Designing a minibinder against a PIN family toxin

The target is a putative PIN family toxin from a toxin-antitoxin system in Pseudomonadota. Its site is a largely nonpolar stretch of helices and loops with charged residues at the edges.

Target sequence: MKAMLLDTNVLVAALSSARGASYALLQAVASARLRMVASPAVWLEYESVLKRDEIRALHGFSVDQVDAFLSALAVWVEPVILHYIWRPQLRDPGDEMVLEAAVNARVHALVTCNVRDFSMVAPRFSLAVKTPAQALAFLEDAL

Starting binder, 63 residues: MKELKLPDKDLVKEYWEAVANGDEEKRKELLKKIMSSEKYYETADEVLEVIEEKDEEKKKKKK

In silico complex, binder last:
Amino acid sequence: MKAMLLDTNVLVAALSSARGASYALLQAVASARLRMVASPAVWLEYESVLKRDEIRALHGFSVDQVDAFLSALAVWVEPVILHYIWRPQLRDPGDEMVLEAAVNARVHALVTCNVRDFSMVAPRFSLAVKTPAQALAFLEDAL
Amino acid sequence: MKELKLPDKDLVKEYWEAVANGDEEKRKELLKKIMSSEKYYETADEVLEVIEEKDEEKKKKKK
């Protein structure tokens, strides 16, 4: 079964519309067809970002509805424990946390809407970086 | 729009704190509590429905 780490912007997209690849990936996670992983740091980033006023304007959920979503997600997600000190590779702390967790978990893909944020560094760790559409196609080929 | 039931978010917070602390015994204990809660299973089923309902509302407004 494929393991993936979903960048926060993928969750924003999934909450915003049922018609895209991001939502299809979320459905695969919910039905145990995809292993989604997260670290404690990535989890805190999910909560922080999804609750920002400008982000809630995009997905349309209230703070309480974000809490409900995160509670459901907590049941679906597999935790990753970071066992060693990570040297910073990127300037954005949020992207750094995502990269760190993806490498530590040895995921089959880091999934993001912004592949360019990771494209320069990911090859150093043999980490595949995919858009939601690419990740969905990858998952469907494995079925 | 379907009203989402609020699960026990303090339990979810404690779960991730146990993960961060490397307390495997506490993590497993908390996961069992989360998974045994009828509220969490009801919420999980309803989350996808809310997203789909919002999408249908957007279609109607765009017409």

Every structure and outcome here is predicted by computer, and none is measured. Each candidate is compared with the parent, the best design up to that point. Residues belong to the binder unless marked as the target's.

Is the P7S, V47Y candidate worth pursuing for binding? Prediction: no, it binds worse, and the parent stays. P7, in the opening loop, rests on target A68 and S71, while V47, in helix 3, meets target F69. Serine offers less nonpolar surface and tyrosine may be too bulky, but the candidate has no reliable pose to check this against.

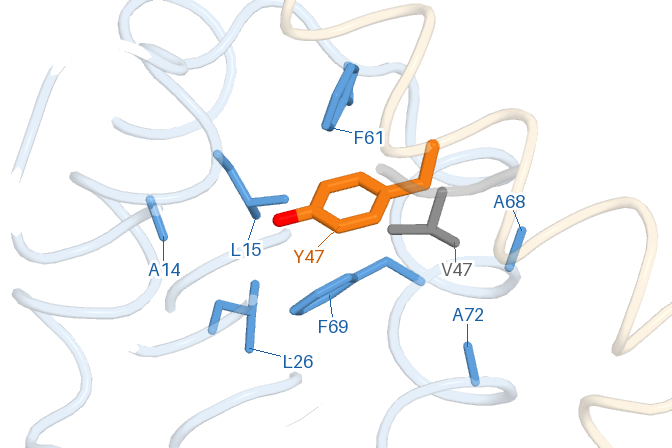
V47Y near target F61 and F69, with the old side chain gray, the new one orange and target residues blue. Each close-up shows one of several predicted models, with close polar atoms joined by dashes; a bond that most other predictions lack is treated as absent in the text.

Which word fits binding after E24Y and A44F, stronger or weaker? Prediction: stronger, and this becomes the parent. Position 24, in helix 2, makes no lasting contact either way. In helix 3, A44 only grazes target A72 and W76, whereas F44 packs against both and against target L26, A30, F69 and L73. Filling this hydrophobic pocket is the likely benefit, though the mutations arrive together. Nearby, Y41 gains contact with target V75 and W76.

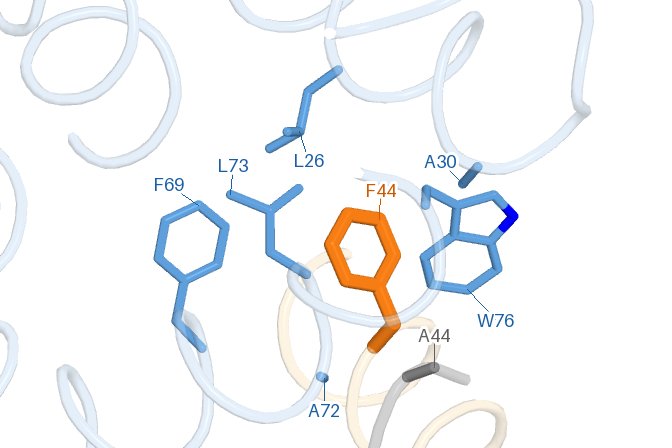
A44F among target L26, A30, F69, A72, L73 and W76.

Briefly, what do L6M, P7I, V12M and E52Q do to binding? Prediction: they impair it severely, leaving no dependable pose. In the parent, L6, P7 and helix 1's V12 lie along the target helix running from D67 to A74, and helix 3's E52 hydrogen bonds to target Y23. Losing proline's rigidity or crowding that helix could each hurt.

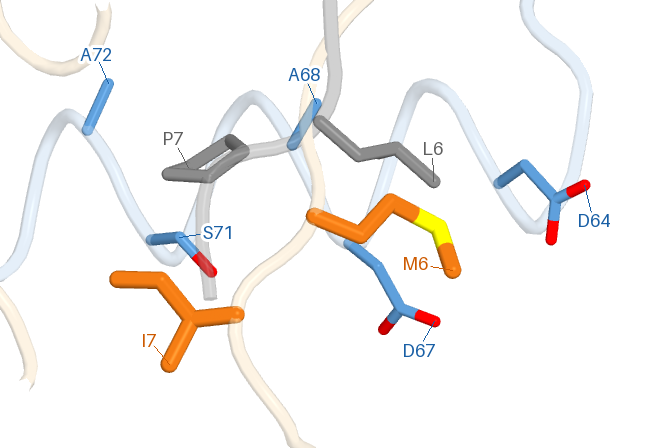
L6M and P7I beside target D67, A68 and S71.

How does the Y40W, D55T candidate compare with the parent? Prediction: it binds more weakly. Both positions are in helix 3. Y40 covers target S71, A72 and V75, but tryptophan shifts to target V75 and W76, perhaps too large for the same seat. T55 keeps a hydrogen bond to the target's A18 backbone but loses those D55 makes to target S17 and the R19 backbone. Either mutation could be responsible.

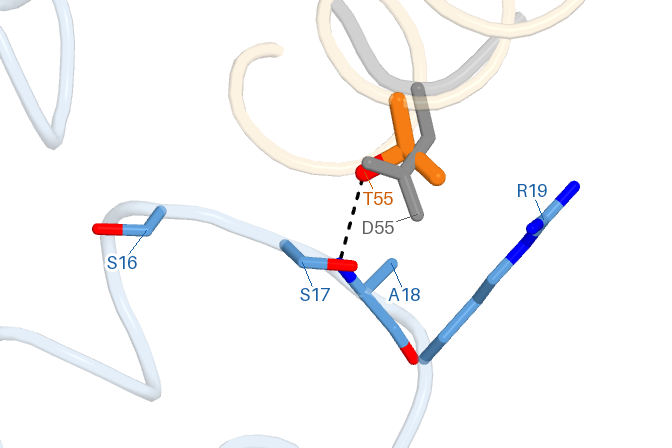
D55T beside target S17, A18 and R19.

True or false: L4M, Y40F and E52D raise affinity? Prediction: false, it falls. L4 packs against target Q65 and A68, while methionine finds no stable partner. F40 keeps target V75 but lets go of target S71 and A72. The shorter D52 trades the hydrogen bond with target Y23 for a salt bridge with target R19, which apparently does not cover the combined losses.

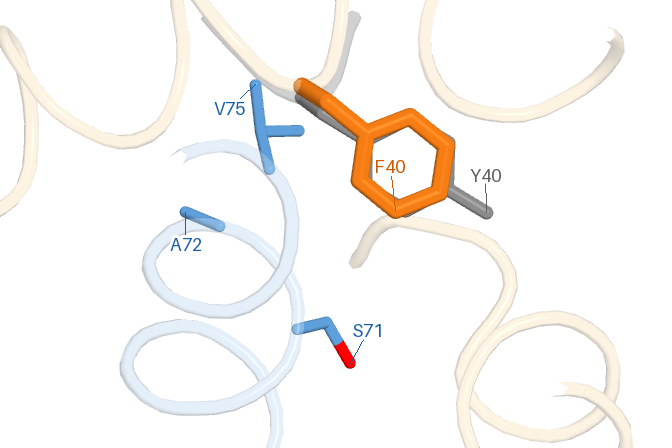
Y40F beside target S71, A72 and V75.

Does the L6I, D45F candidate merit pursuit? Prediction: not for binding, which is about unchanged, so the parent stays. Isoleucine touches target D64 where leucine touches target D67 and A68. Position 45, in helix 3, has no lasting partner before or after, and neighboring F44 loses target F69. A hydrophobic ring probably adds little when it has nothing to bury against.

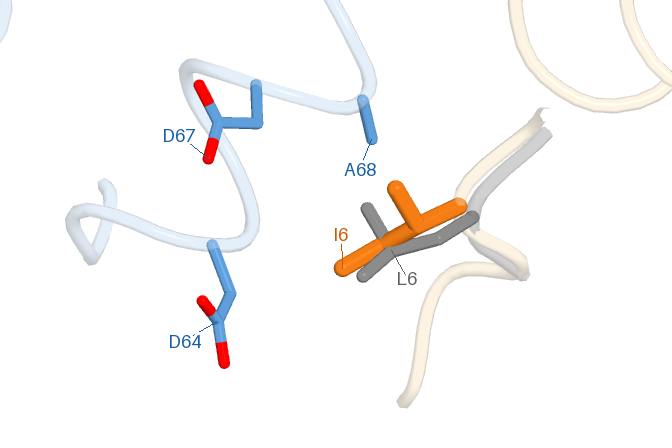
L6I near target D64, D67 and A68.

Stronger or weaker with W16N and K58V? Prediction: far weaker, with no trustworthy pose. W16, in helix 1, spreads over target A38, S39, P40, W43, V77 and P79, a patch that small, polar asparagine could hardly cover. K58, in helix 3, hydrogen bonds to the target's S16 backbone, which a valine side chain cannot do. Losing tryptophan looks the costlier change, though it is not tested alone.

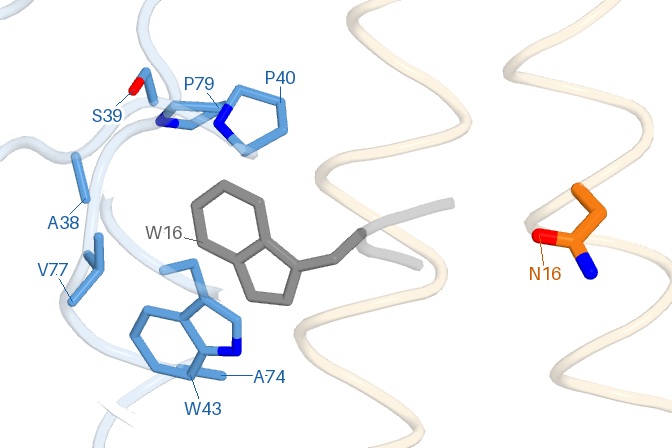
W16N laid onto the parent's pose, near target P40, W43, V77 and P79.

In short, how do L6N, W16L, Y40G and L48Y affect binding? Prediction: they impair it greatly, and no convincing pose emerges. Leucine keeps position 16 nonpolar but lacks tryptophan's broad ring. Glycine removes Y40's packing and may loosen helix 3, asparagine makes a loop contact polar, and tyrosine enlarges L48 where it meets target Y23 and L26. The blame cannot be apportioned.

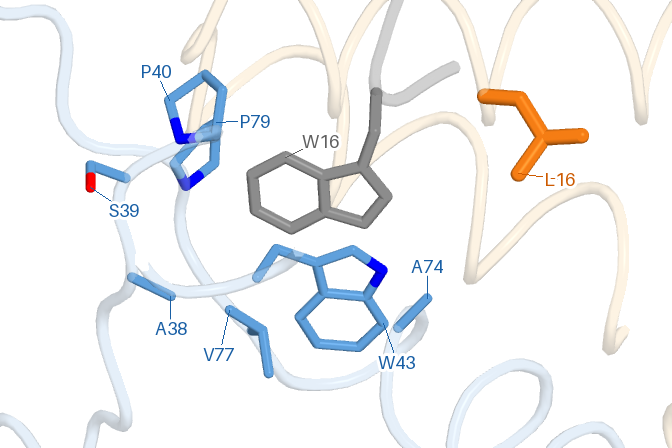
W16L laid onto the parent's pose, near target P40, W43, V77 and P79.

How does binding with K9H, F44Y and L48K compare with the parent's? Prediction: it is much weaker, and the pose is uncertain. K9, in helix 1, forms a salt bridge with target D67 that mostly neutral histidine would struggle to keep. The other mutations put a hydroxyl into the F44 pocket and a charge against target Y23 and L26. Burying polar groups without partners is a plausible cost.

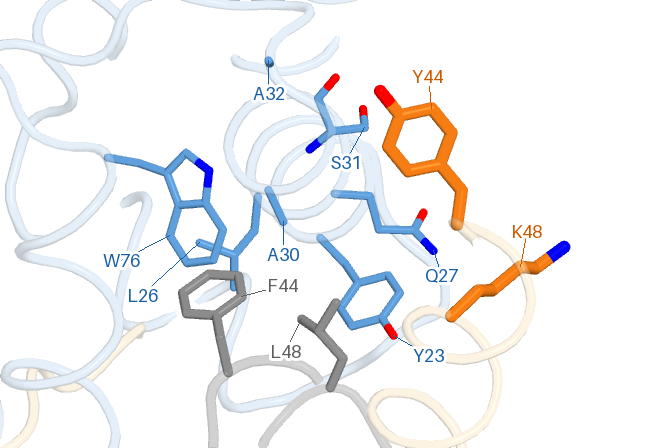
F44Y and L48K laid onto the parent's pose, near target Y23, L26, A30 and W76.

True or false: V19T, F44A, E52A and K58E boost affinity? Prediction: false, it drops sharply, with no reliable pose. Alanine vacates the pocket at 44, but the starting design docks with alanine there, so other losses probably contribute. Threonine adds polarity where helix 1's V19 meets target P40 and P79, and the side chains that hydrogen bond to target Y23 and S16 are both replaced.

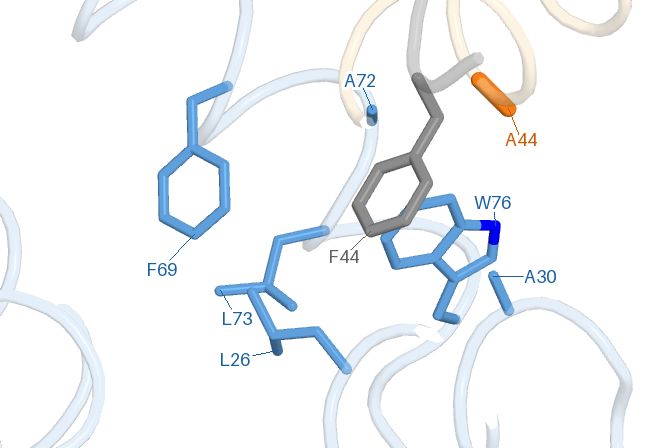
F44A among target L26, F69, L73 and W76.

Is Y15W, A20L, R27A a candidate to pursue? Prediction: no, it binds far worse and does not dock convincingly. In helix 1, Y15 brushes target V77 and P79, and A20 sits against target P40. In helix 2, R27 leans on target P79. The larger side chains may crowd the patch around W16, while alanine gives up arginine's reach.

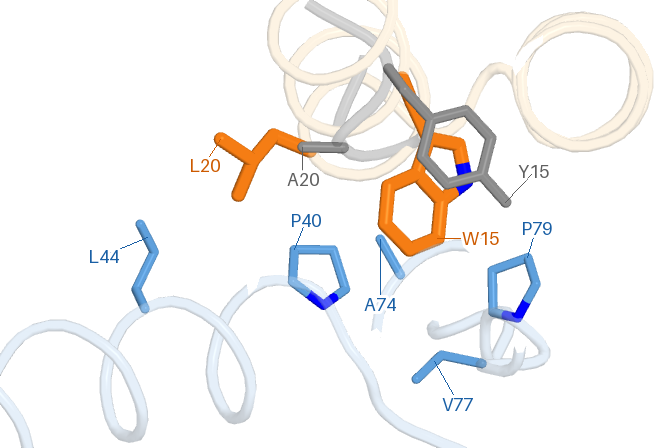
Y15W and A20L near target P40, V77 and P79.

Is binding stronger or weaker with D55T, K59E and K63Q? Prediction: stronger, and all three carry forward. K59, late in helix 3, lies against the likewise positive target R19, whereas E59 forms a salt bridge with it. T55 again gives up target S17 while holding the target's A18 backbone, and Q63, like the lysine before it, has no lasting contact. Since D55T also appears in a weaker candidate, the charge reversal is the likeliest help.

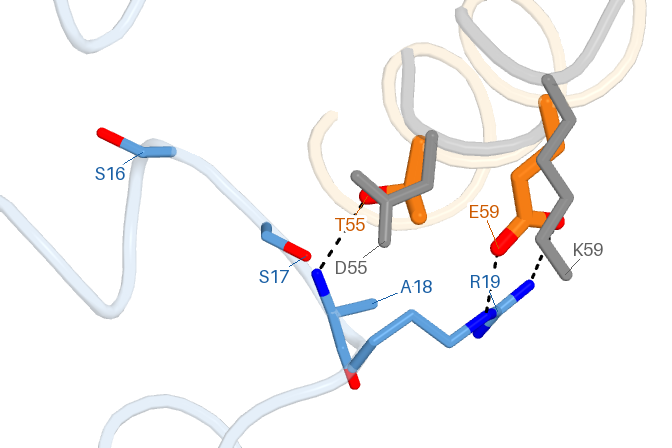
D55T and K59E beside target S17, A18 and R19.

Briefly, what becomes of binding with P7Y, Y15V, R27Y and T55H? Prediction: it is badly impaired, with no dependable pose. Rings larger than the old side chains replace P7, against target A68 and S71, and T55, against target A18 and R19, so crowding is possible. Y15 and R27 only skim the area around target P79, so their contacts explain little.

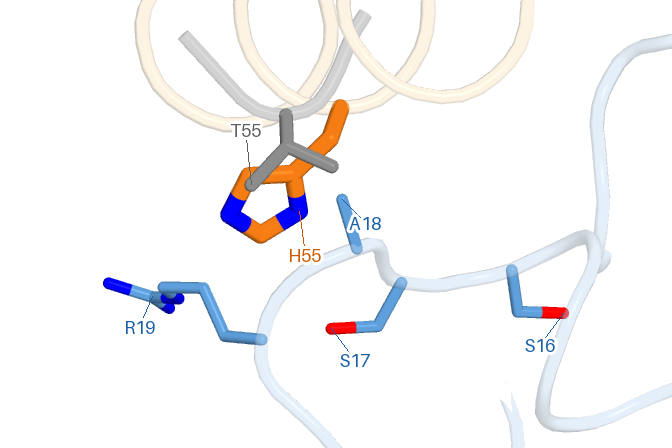
T55H beside target S17, A18 and R19.

How does the L4R, I51L candidate bind relative to the parent? Prediction: far more weakly, without a credible pose. I51, in helix 3, nestles among target L15, S17, A18, Y23 and F61. Leucine is the same size but branches differently, which may matter in so enclosed a spot. Equally, arginine may disturb the packing L4 makes with target Q65 and A68.

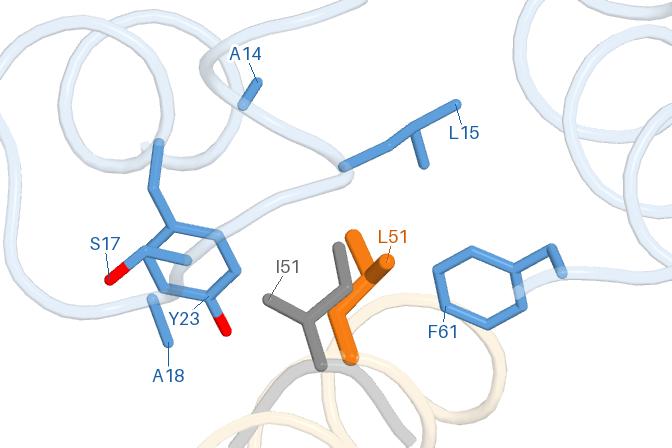
I51L among target L15, A18, Y23 and F61.

True or false: L6F and I34L increase affinity? Prediction: false, it declines. Position 34, in helix 2, grazes target V75 with either side chain. F6 adds target D67 and S71 to leucine's contact with target A68, but P7 loses its own hold on that alanine. The ring may displace its neighbor, so broader contact need not mean a better fit.

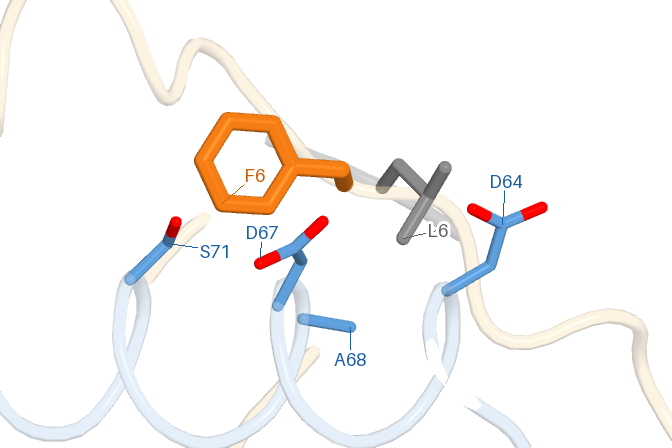
L6F beside target D67, A68 and S71.

Are M1L, L6I, Y15H and Y40F worth pursuing together? Prediction: no, binding is far worse. Positions 1 and 15 lose faint contacts, with target G60 and Q65 and with target P79 respectively. I6 adds target D64, but P7 slips off target A68. F40 again keeps only target V75, suggesting that tyrosine's hydroxyl helps seat the ring. These modest shifts do not fully explain so large a drop.

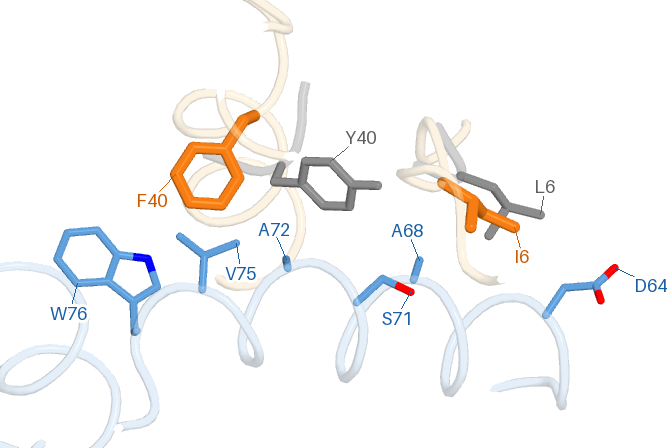
Y40F and L6I near target D64, A68, S71, A72 and V75.

Stronger or weaker with L6I, L31Y, M35A and E46D? Prediction: stronger, making this the new parent. L31, in helix 2, has no lasting target contact, but tyrosine reaches target V75, packing on it and hydrogen bonding to its backbone. I6 extends from target A68 to D64 and D67, while positions 35 and 46 stay out of the interface. Earlier candidates with L6I bring no gain, so Y31 is the likelier contributor.

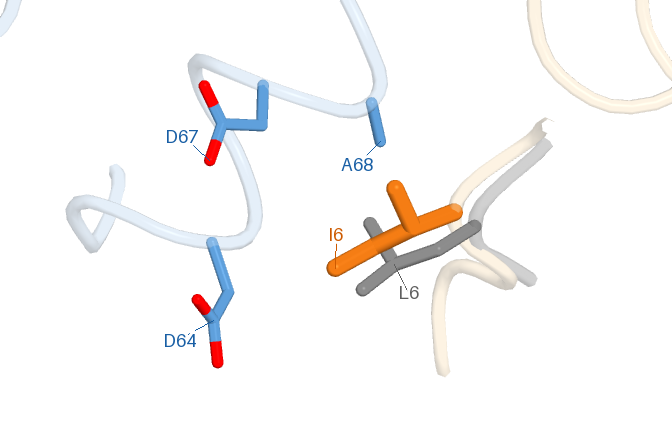
L6I beside target D64, D67 and A68.

In brief, what do F44Y and T55D do to binding? Prediction: they impair it heavily, and no reliable pose remains. F44 sits among target A30, F69, A72, L73 and W76, and this second setback involving tyrosine suggests the pocket disfavors a hydroxyl. Aspartate at 55, by target A18 and R19, is tolerated in earlier parents, although it might now repel E59.

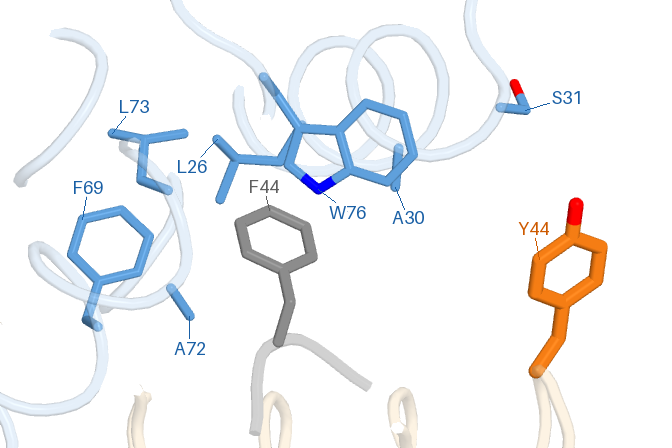
F44Y laid onto the parent's pose, among target A30, F69, L73 and W76.

How does the E38K, D45F candidate compare with the parent? Prediction: it binds about equally, and neither mutation is kept. Position 38, in helix 3, has no lasting target contact with either charge. F45 now reaches target A30, which aspartate does not, but F44 again loses target F69, so gain and loss may cancel.

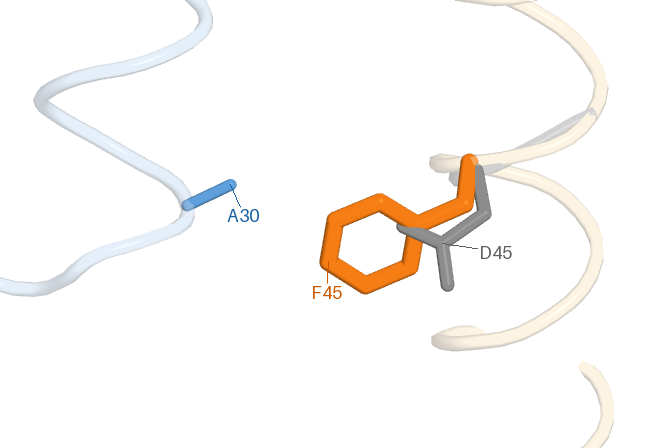
D45F beside target A30.

The best design overall carries L6I, E24Y, L31Y, M35A, A44F, E46D, D55T, K59E and K63Q. It is predicted to bind far better than the starting design, with a confidently modelled interface.

Final sequence: MKELKIPDKDLVKEYWEAVANGDYEKRKELYKKIASSEKYYETFDDVLEVIEEKTEEKEKKKQ

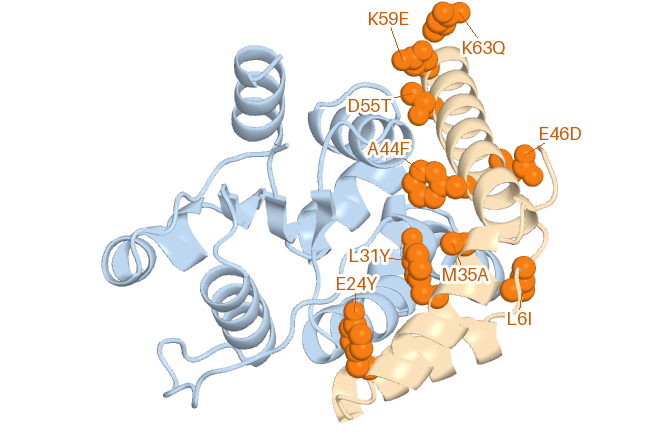
The final complex, with the target pale blue, the binder pale orange and side chains that differ from the start as orange spheres.

What does this target want from a binder? Although no mutation is tested alone, the predictions favor a hydrophobic face on helix 3: phenylalanine at 44 in the pocket by target L73 and W76, with aliphatic V47, L48 and I51 against target F69, Y23 and F61. They favor tryptophan at 16 over target P40 and W43, with compact V19 and A20 beside it, tyrosines at 31 and 40 around target V75, and L4, P7 and a branched aliphatic residue at 6 along the helix bearing target A68.

At the edges, they favor a positive residue at 9 for target D67, a negative one at 59 for target R19, and hydrogen bonds from E52 to target Y23 and from K58 to the target's S16 backbone. They argue against polar groups at 44 or 48, shrinking W16, swapping Y40 for another ring, and adding bulk where the fit is already close.